The target is a DUF6573 family protein from the Bacillus cereus group.

Target sequence: MNSLFGPAIHTYTRAEAIADGSLIDISNTAKEAGITIPIAITKRVFDFMVDNESEKDPVAMDWKTYDICSMLVYAAKRLPGNSEMLYPIVRICNGEESNVNLKATILGGDNGEPVFTVSLPDED

Starting binder sequence: MSKFEKKIEKLEEMGEEFMAELFKEADEIYKNNKDDEYEEKIDKMLLKIQRIARAMRKIIRSLKKAL

Modelled complex:
């Protein structure tokens, strides 16, 4: 049994993922949309949905972040009890709109508390 | 401070209240109608509401820049 569990394995925590930018904490914006548990988006979602323009516009980025949250709220109401759900959202990039899906998962955080993570459907 | 600025702030408040009301009404429709065909209709409605909200935000921002 000891060889099976070898040298100590470092567990990559949610806190480390937020600290290194792999996850972006959007919990403050999410509260405005009615989400009271911690929520983060992956860097891929951030680049695809939020920081997706060459000219940075913090106000527009805040709007995009809020939409990720508000559209999740409606999906969560329709699919109670699901730990994983797909939901539709309008993506805006350089003034162009398209319909895309995001994936929201509820898992245990670093202390076992429920947390939302939003990712692209082909992520994880 | 100016009357014009206060009117723009009021317009923003009214827009936020209207969009919140539309989202609330969509939720009530969902609570009362739970079949597969209806889920697709709700998704389309929510996407339209998001587009309307963005259009209103852009208009309000443009008005604020004129100040």
């Amino acid at each position: 049994m000891n060889s099976l569990f070898g040298p100590a394995i470092h567990t990559y925590t949610r806190a480390e993922a937020i600290a290194d930018g792999s996850l972006i904490d959007i919990s403050n914006t999410a509260k405005e949309a009615g989400i009271t548990i911690p929520i983060a988006i992956t860097k891929r979602v951030f680049d695809f949905m939020v920081d997706n323009e060459s000219e940075k516009d913090p106000v527009a980025m805040d709007w995009k972040t809020y939409d990720i949250c508000s559209m999740l709220v409606y999906a969560a109401k329709r699919l109670p009890g699901n730990s994983e759900m797909l939901y539709p959202i309008v993506r805006i990039c350089n003034g162009e709109e398209s319909n895309v899906n995001l994936k929201a998962t509820i898992l245990g955080g670093d202390n076992g508390e429920p947390v939302f993570t939003v990712s692209l459907p082909d992520e994880d | 401070m100016s009357k014009f600025e206060k009117k723009i702030e009021k317009l923003e408040e009214m827009g936020e209240e209207f969009m919140a009301e539309l989202f609330k009404e969509a939720d009530e429709i969902y609570k009362n109608n739970k079949d597969d065909e209806y889920e697709e209709k709700i998704d389309k409605m929510l996407l339209k509401i998001q587009r309307i909200a963005r259009a209103m935000r852009k208009i309000i921002r443009s008005l604020k820049k004129a100040l």

All structures and binding effects described here come from computation, not measurement.

## Round 1: positions 23, 47 and 50

The binder takes three swaps: Phe23 to His, Leu47 to Glu and Gln50 to Tyr. Phe23 rests on target Tyr74, and Leu47 on target Pro88, Ile89, Val90 and Asn99. Gln50 lies against target Asp67, Met71 and Val90, hydrogen bonding to Asp67 and the Val90 backbone.

Computationally, this variant binds far less well than the starting design, which remains the baseline. No reliable pose emerges. A charge on a largely hydrophobic patch and a bulky ring at position 50 are both plausible causes.

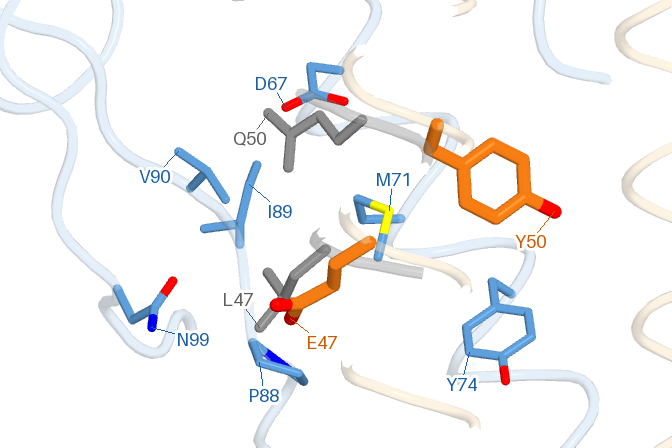
Leu47 to Glu and Gln50 to Tyr near target Asp67, Met71 and Val90, with old side chains gray, new ones orange and target residues blue. Each close-up shows one of several predicted models, with close polar atoms joined by dashes; the discussion ignores those that don't recur across predictions.

## Round 2: positions 30, 47, 50 and 51

The swaps are Tyr30 to Asp, Leu47 to Ile, Gln50 to Leu and Arg51 to Trp. Besides the contacts of Leu47 and Gln50, these involve Tyr30's packing and backbone hydrogen bond with target Arg78. Arg51 touches target Val90, salt-bridges to Glu97 and hydrogen bonds to Asn99.

The predicted outcome is a large loss of affinity, with no dependable placement of the binder. Leucine's side chain cannot hydrogen bond and tryptophan cannot form a salt bridge, which may explain much of it.

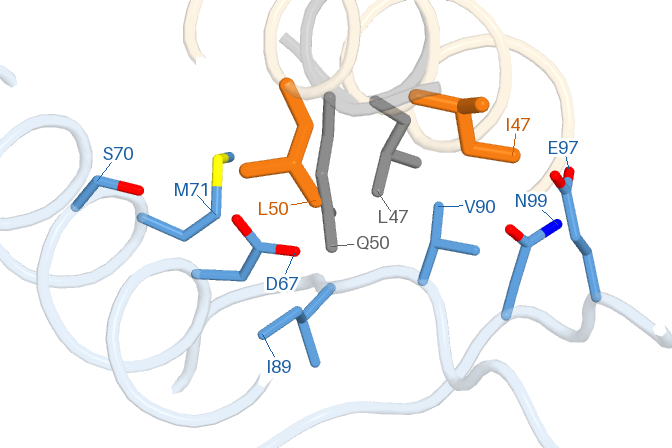
Leu47 to Ile and Gln50 to Leu near target Asp67, Met71, Ile89 and Val90.

## Round 3: positions 30, 50, 57 and 58

This round combines Tyr30 to Glu, Gln50 to Ile, Arg57 to Phe and Lys58 to Leu. Tyr30 holds target Arg78, while Gln50 and Arg57 both bond to target Asp67. Arg57 also leans on target Trp63, which Lys58 grazes.

The variant is dropped, being predicted to bind much worse. Its pose is uncertain, but depriving target Asp67 of both polar partners is probably costly.

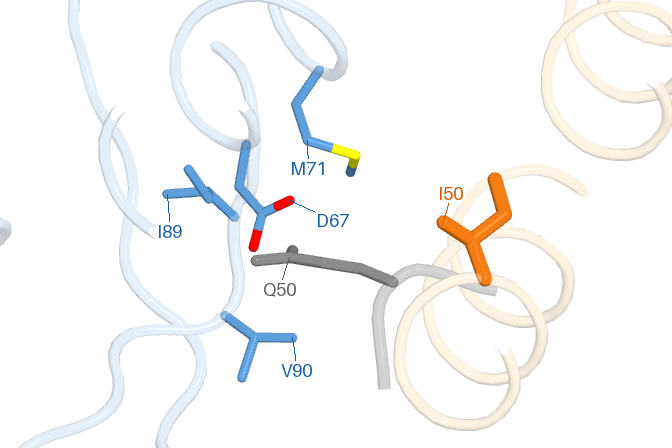
Gln50 to Ile, overlaid on the earlier pose, near target Asp67, Met71 and Val90.

## Round 4: positions 20, 30 and 54

The swaps are Ala20 to Glu, Tyr30 to Trp and Arg54 to Ile. Ala20 has no lasting target contact, Tyr30 engages target Arg78, and Arg54 lies on target Ile92.

Judged against the baseline, the set improves predicted binding and becomes the new baseline. Glu20 stays off the target, and Trp30 packs against Arg78 without the hydrogen bond. Ile54 reaches target Val90 as well as Ile92. A hydrophobic side chain plausibly suits that pair better than a charged one, though its contribution is not isolated.

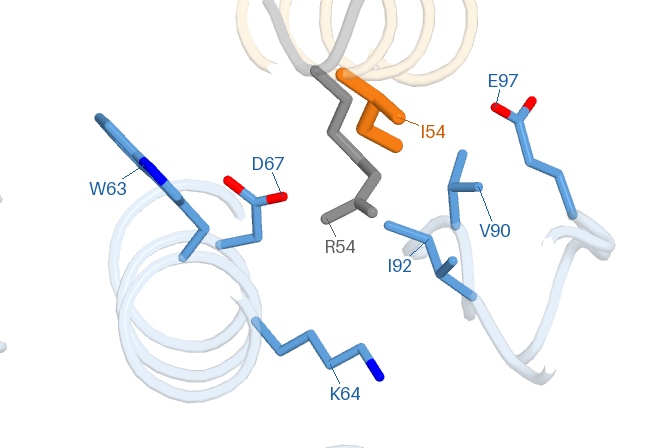
Arg54 to Ile near target Val90 and Ile92.

## Round 5: positions 23, 27, 51 and 61

Here the binder carries Phe23 to Leu, Asp27 to Asn, Arg51 to Gln and Arg61 to Glu. Phe23 now covers target Met71 and Tyr74, and Asp27 brushes target Lys77. Arg51 bonds to target Glu97 and Asn99, while Arg61 salt-bridges to target Asp57 and touches Val59.

The computed verdict is an impaired binder. Leu23 loses Met71, Asn27 still brushes Lys77, Gln51 keeps only Val90, and Glu61 just grazes Val59. Losing two salt bridges, and putting an acid near target Asp57, probably hurts.

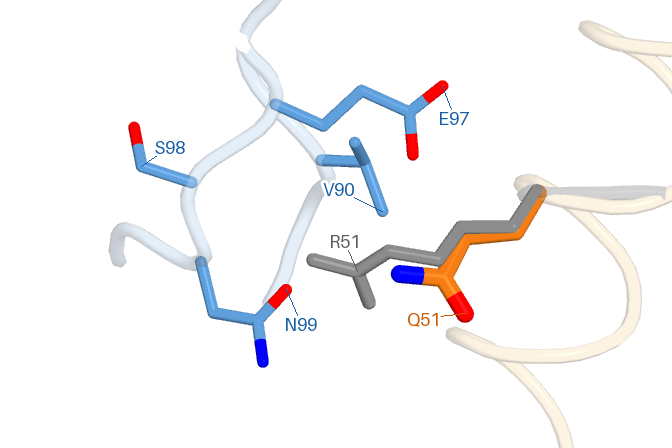
Arg51 to Gln near target Val90, Glu97 and Asn99.

## Round 6: positions 23, 51 and 54

The swaps are Phe23 to Trp, Arg51 to Pro and Ile54 to Gln. Phe23 sits on target Met71 and Tyr74, while Arg51 and Ile54 together cover target Val90, Ile92, Glu97 and Asn99.

Relative to the baseline, the combination is likely to be highly detrimental to binding. No trustworthy pose is found. Proline is a natural suspect, since it removes the salt bridge and tends to break helices.

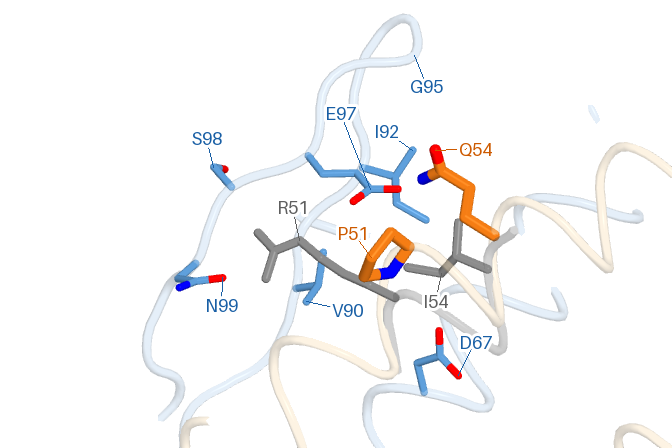
Arg51 to Pro and Ile54 to Gln, overlaid on the earlier pose, near target Val90, Ile92 and Glu97.

## Round 7: positions 16, 23, 30 and 39

This round tries Glu16 to Arg, Phe23 to Tyr, Trp30 to Phe and Glu39 to Ala. The glutamates graze target Trp63 and Arg78, respectively. Phe23 meets target Met71 and Tyr74, and Trp30 meets Arg78.

Computationally, the variant binds comparably to the baseline, which stays. Arg16 and Ala39 make no steady contact, while both new rings retain their partners, suggesting some freedom in the choice of aromatic.

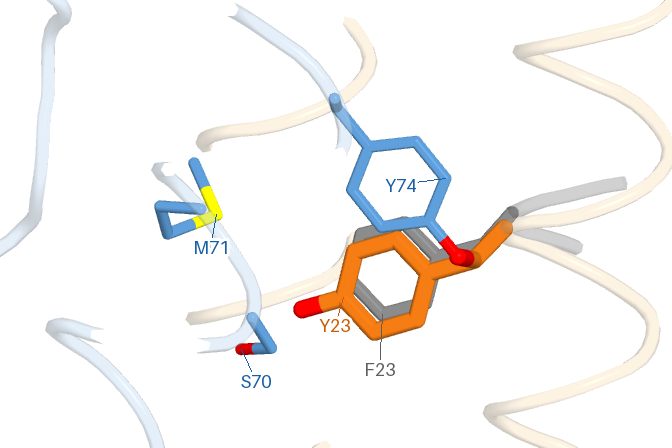
Phe23 to Tyr near target Met71 and Tyr74.

## Round 8: positions 51 and 61

Arg51 to Gln is paired with Arg61 to Leu. The arginines form salt bridges with target Glu97 and Asp57, respectively.

The prediction is a loss of affinity. Gln51 touches target Val90 and hydrogen bonds to Glu97, Leu61 settles on target Trp63, and binder Lys58 picks up a salt bridge with Glu97. These contacts apparently cannot replace the arginines.

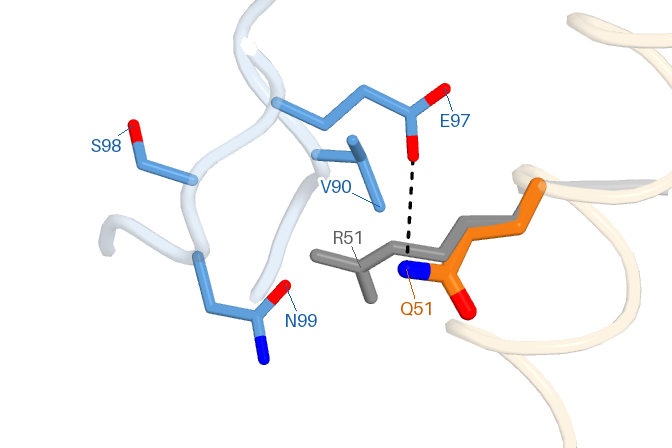
Arg51 to Gln near target Val90, Glu97 and Asn99.

## Round 9: positions 24, 25, 31 and 39

The swaps are Lys24 to Asp, Glu25 to Leu, Lys31 to His and Glu39 to Ser. Only Glu39 touches the target, lightly, at Arg78.

This variant is a keeper, predicted to bind better, and becomes the baseline. His31 packs against target Lys77 and Asp24 brushes target Tyr74, while Leu25 and Ser39 stay clear. Removing two binder lysines may ease repulsion from target Lys77 and Arg78.

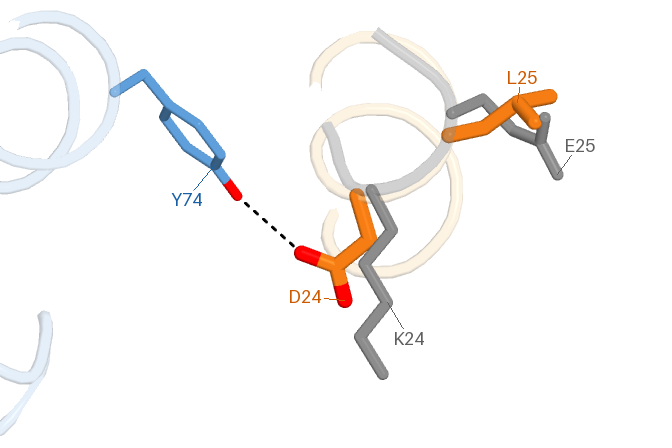
Lys24 to Asp and Glu25 to Leu, with target Tyr74.

## Round 10: positions 27 and 40

The binder takes Asp27 to Val and Glu40 to Lys. Asp27 now lies against target Tyr74 and Lys77, salt-bridging to the latter. Glu40 has no regular partner.

Against the baseline, the pair confers improved predicted binding and is carried forward. Val27 keeps both packing contacts, and Lys40 makes none. Binder Asp24 takes over the salt bridge, and His31 hydrogen bonds to the target Lys77 backbone. Valine may suit the ring and the lysine's hydrocarbon stem while its neighbors supply the polar bonds.

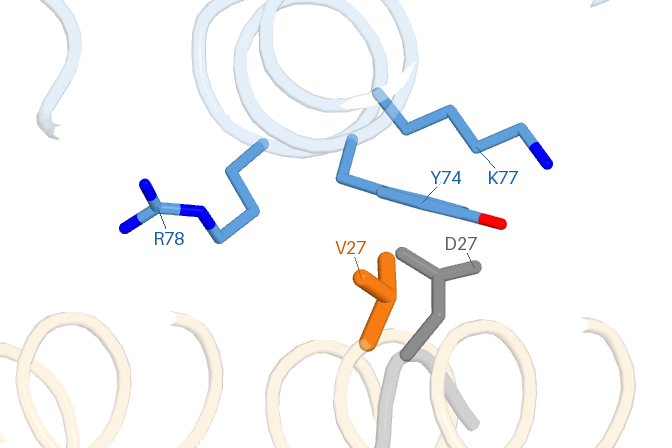
Asp27 to Val near target Tyr74, Lys77 and Arg78.

## Round 11: positions 17, 26 and 61

The swaps are Glu17 to Lys, Ala26 to Val and Arg61 to His. Only Arg61 engages the target, bridging to Asp57 and resting on Val59 and Trp63.

The modelled verdict is a weaker binder. Lys17 and Val26 stay off the target, and His61 merely skims Trp63. Shorter and mostly neutral, histidine seems a poor substitute here.

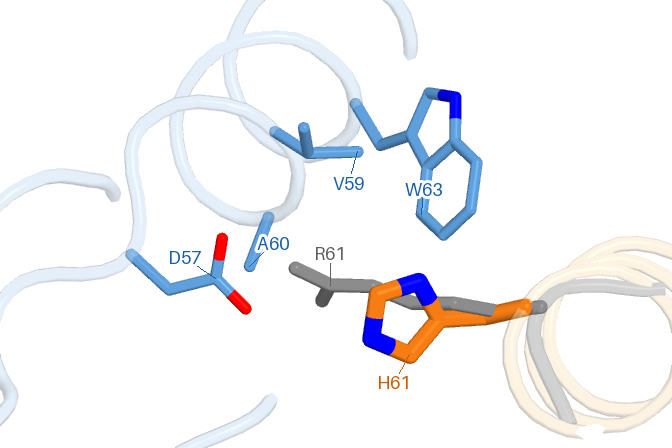
Arg61 to His near target Asp57, Val59 and Trp63.

## Round 12: positions 47 and 61

This round pairs Leu47 to Lys with Arg61 to Lys. Leu47 covers target Pro88, Ile89, Val90 and Asn99, and Arg61 meets target Asp57, Val59 and Trp63.

The pair is expected to harm binding severely relative to the baseline. Lys47 loses Ile89, while Lys61 keeps the salt bridge but loses its packing. A charge on the hydrophobic strand probably costs affinity, and charge alone may not suffice at position 61.

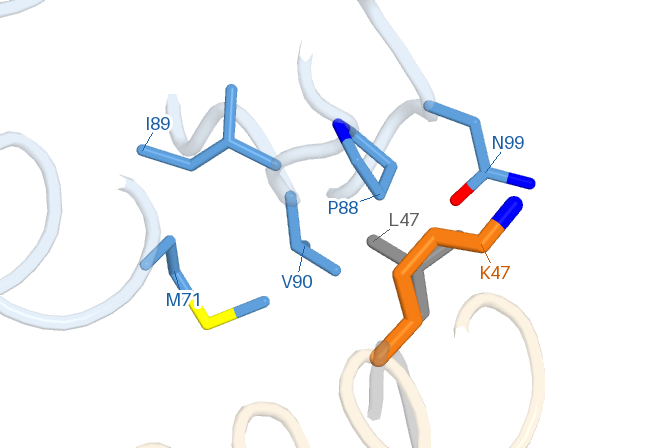
Leu47 to Lys near target Pro88, Ile89, Val90 and Asn99.

## Round 13: positions 4, 34, 42 and 57

The swaps are Phe4 to Leu, Lys34 to Pro, Ile42 to Val and Arg57 to Phe. The first two residues lie off the interface. Ile42 touches target Arg78, and Arg57 engages target Trp63 and Asp67.

Computationally, this binder compares very unfavorably with the baseline. Val42 loses Arg78. Phe57 keeps Trp63 but cannot form the salt bridge, and binder Gln50 also loses its hydrogen bond to Asp67. As in round 3, leaving that acid unpartnered is a likely cause.

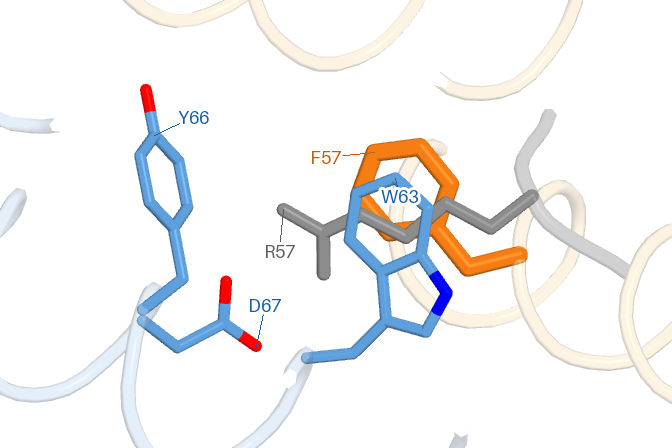
Arg57 to Phe near target Trp63, Tyr66 and Asp67.

## Round 14: positions 31, 42, 43 and 47

The binder carries His31 to Tyr, Ile42 to Arg, Asp43 to Glu and Leu47 to Asn. His31 bonds to the target Lys77 backbone, and Ile42 touches target Arg78. Asp43 salt-bridges to Arg78 and touches target Pro88, and Leu47 covers the strand there.

A large loss of affinity is predicted, and the pose shifts. Of the new residues, only Asn47 holds the target, hydrogen bonding to Asn99. Binder Asp24, Val27 and Trp30 lose contacts, while Glu16, Phe23 and Lys58 gain some. Repulsion between binder Arg42 and target Arg78, plus the missing leucine, could explain the slip.

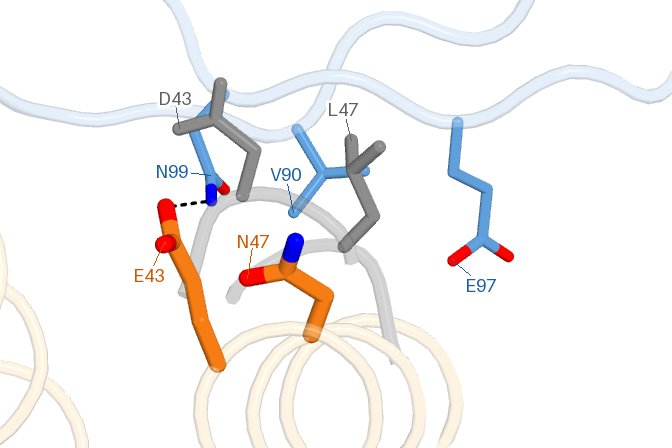
Leu47 to Asn and Asp43 to Glu, with the old binder overlaid on the new pose, and target Val90, Glu97 and Asn99.

## Round 15: positions 48 and 61

Lys48 to Ser accompanies Arg61 to His. Lys48 has no stable target contact, while Arg61 spans target Asp57, Val59 and Trp63.

The variant is set aside, as it is predicted to bind worse. Neither new residue holds the target, and the echo of round 11 points toward the lost arginine.

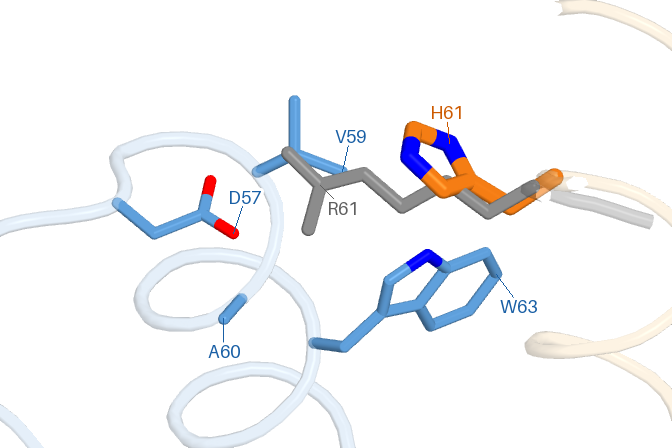
Arg61 to His near target Asp57, Val59 and Trp63.

## Round 16: positions 9 and 35

The swaps are Glu9 to Ala, in the binder's first helix, and Asp35 to Ser, in its loop. Neither original residue steadily touches the target.

Judged against the baseline, they diminish predicted binding. The replacements make no contact either, so the interface does not explain this result.

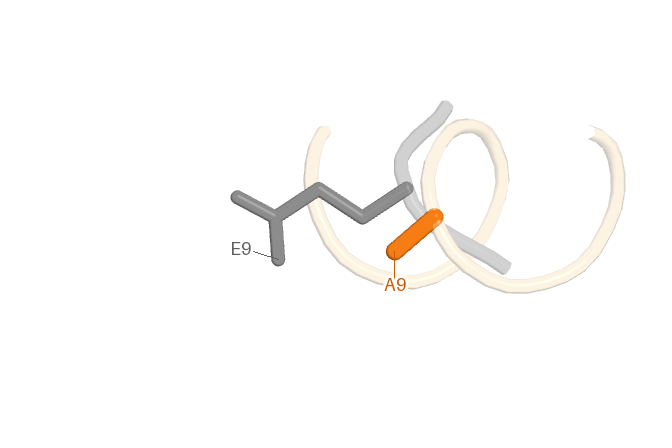
Glu9 to Ala, with no target residue close enough to draw.

## Round 17: positions 50 and 51

This round tries Gln50 to Val and Arg51 to Phe. Between them, the originals bond to target Asp67, Glu97, Asn99 and the Val90 backbone.

The computed verdict is a badly impaired binder, without a credible pose. Neither new side chain can make those bonds, which probably help fix the helix in place.

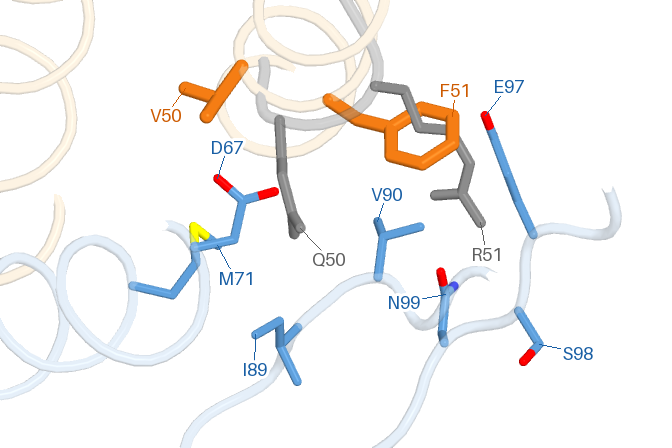
Gln50 to Val and Arg51 to Phe, overlaid on the earlier pose, near target Asp67, Val90, Glu97 and Asn99.

## Round 18: positions 31 and 46

The swaps are His31 to Val and Leu46 to Val. His31 bonds to the target Lys77 backbone, and Leu46 now only skims target Met71, Tyr74 and Arg78.

The pair is likely detrimental to binding relative to the baseline. Val46 packs against Met71 and Tyr74, but Val31 only grazes Lys77. The lost hydrogen bond may outweigh the added packing, and valine also favors helices less than leucine does.

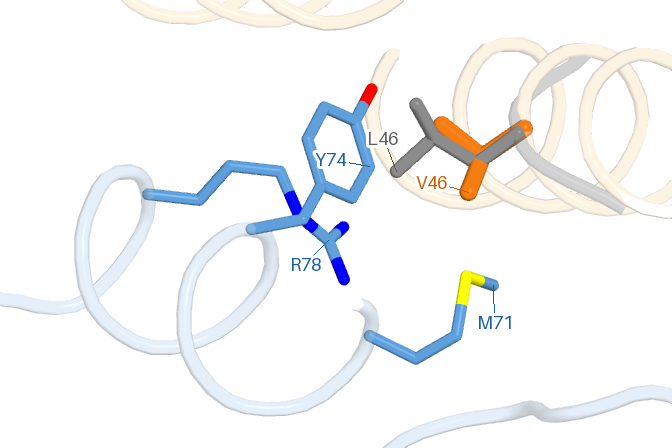
Leu46 to Val near target Met71, Tyr74 and Arg78.

## The resulting design

The best design carries the swaps from rounds 4, 9 and 10. It has a confidently modelled interface and is predicted to bind far better than the starting design.

Final binder sequence: MSKFEKKIEKLEEMGEEFMEELFDLAVEIWHNNKDDEYSKKIDKMLLKIQRIAIAMRKIIRSLKKAL

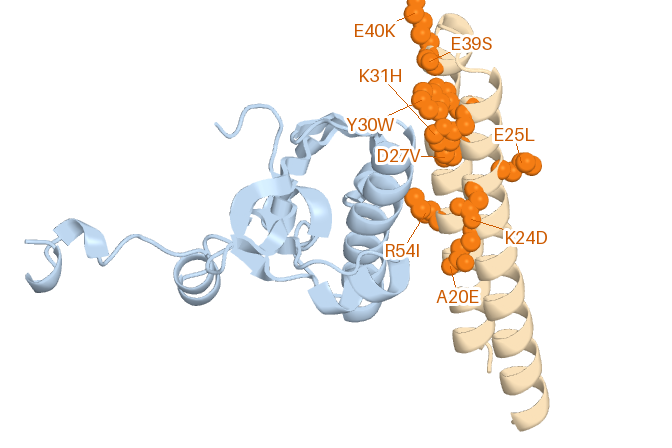
The final complex, with the target pale blue, the binder pale orange and side chains that differ from the start as orange spheres.

## What the target wants

Because swaps came in groups, single-position preferences are inferences. On the binder's second helix, the predictions favor hydrophobic Leu47 and Ile54 over the target strand from Pro88 to Ile92. They also favor matched polar partners: Asp43 for target Arg78, Gln50 for target Asp67 and the Val90 backbone, and arginines at 51, 57 and 61 for target Glu97, Asp67 and Asp57, respectively. Each arginine supplies packing as well as charge.

On the first helix, they favor an aromatic at 23 against target Met71 and Tyr74, and another at 30 against target Arg78, which binder Ile42 also touches. Around target Lys77, they favor an acid at 24, a small hydrophobic residue at 27 and a hydrogen-bonding histidine at 31.

The predictions argue against charged or polar residues at 47, proline within the binding helix, and trading away Gln50 or the three arginines, especially for hydrophobic side chains that leave the target's acids unpartnered.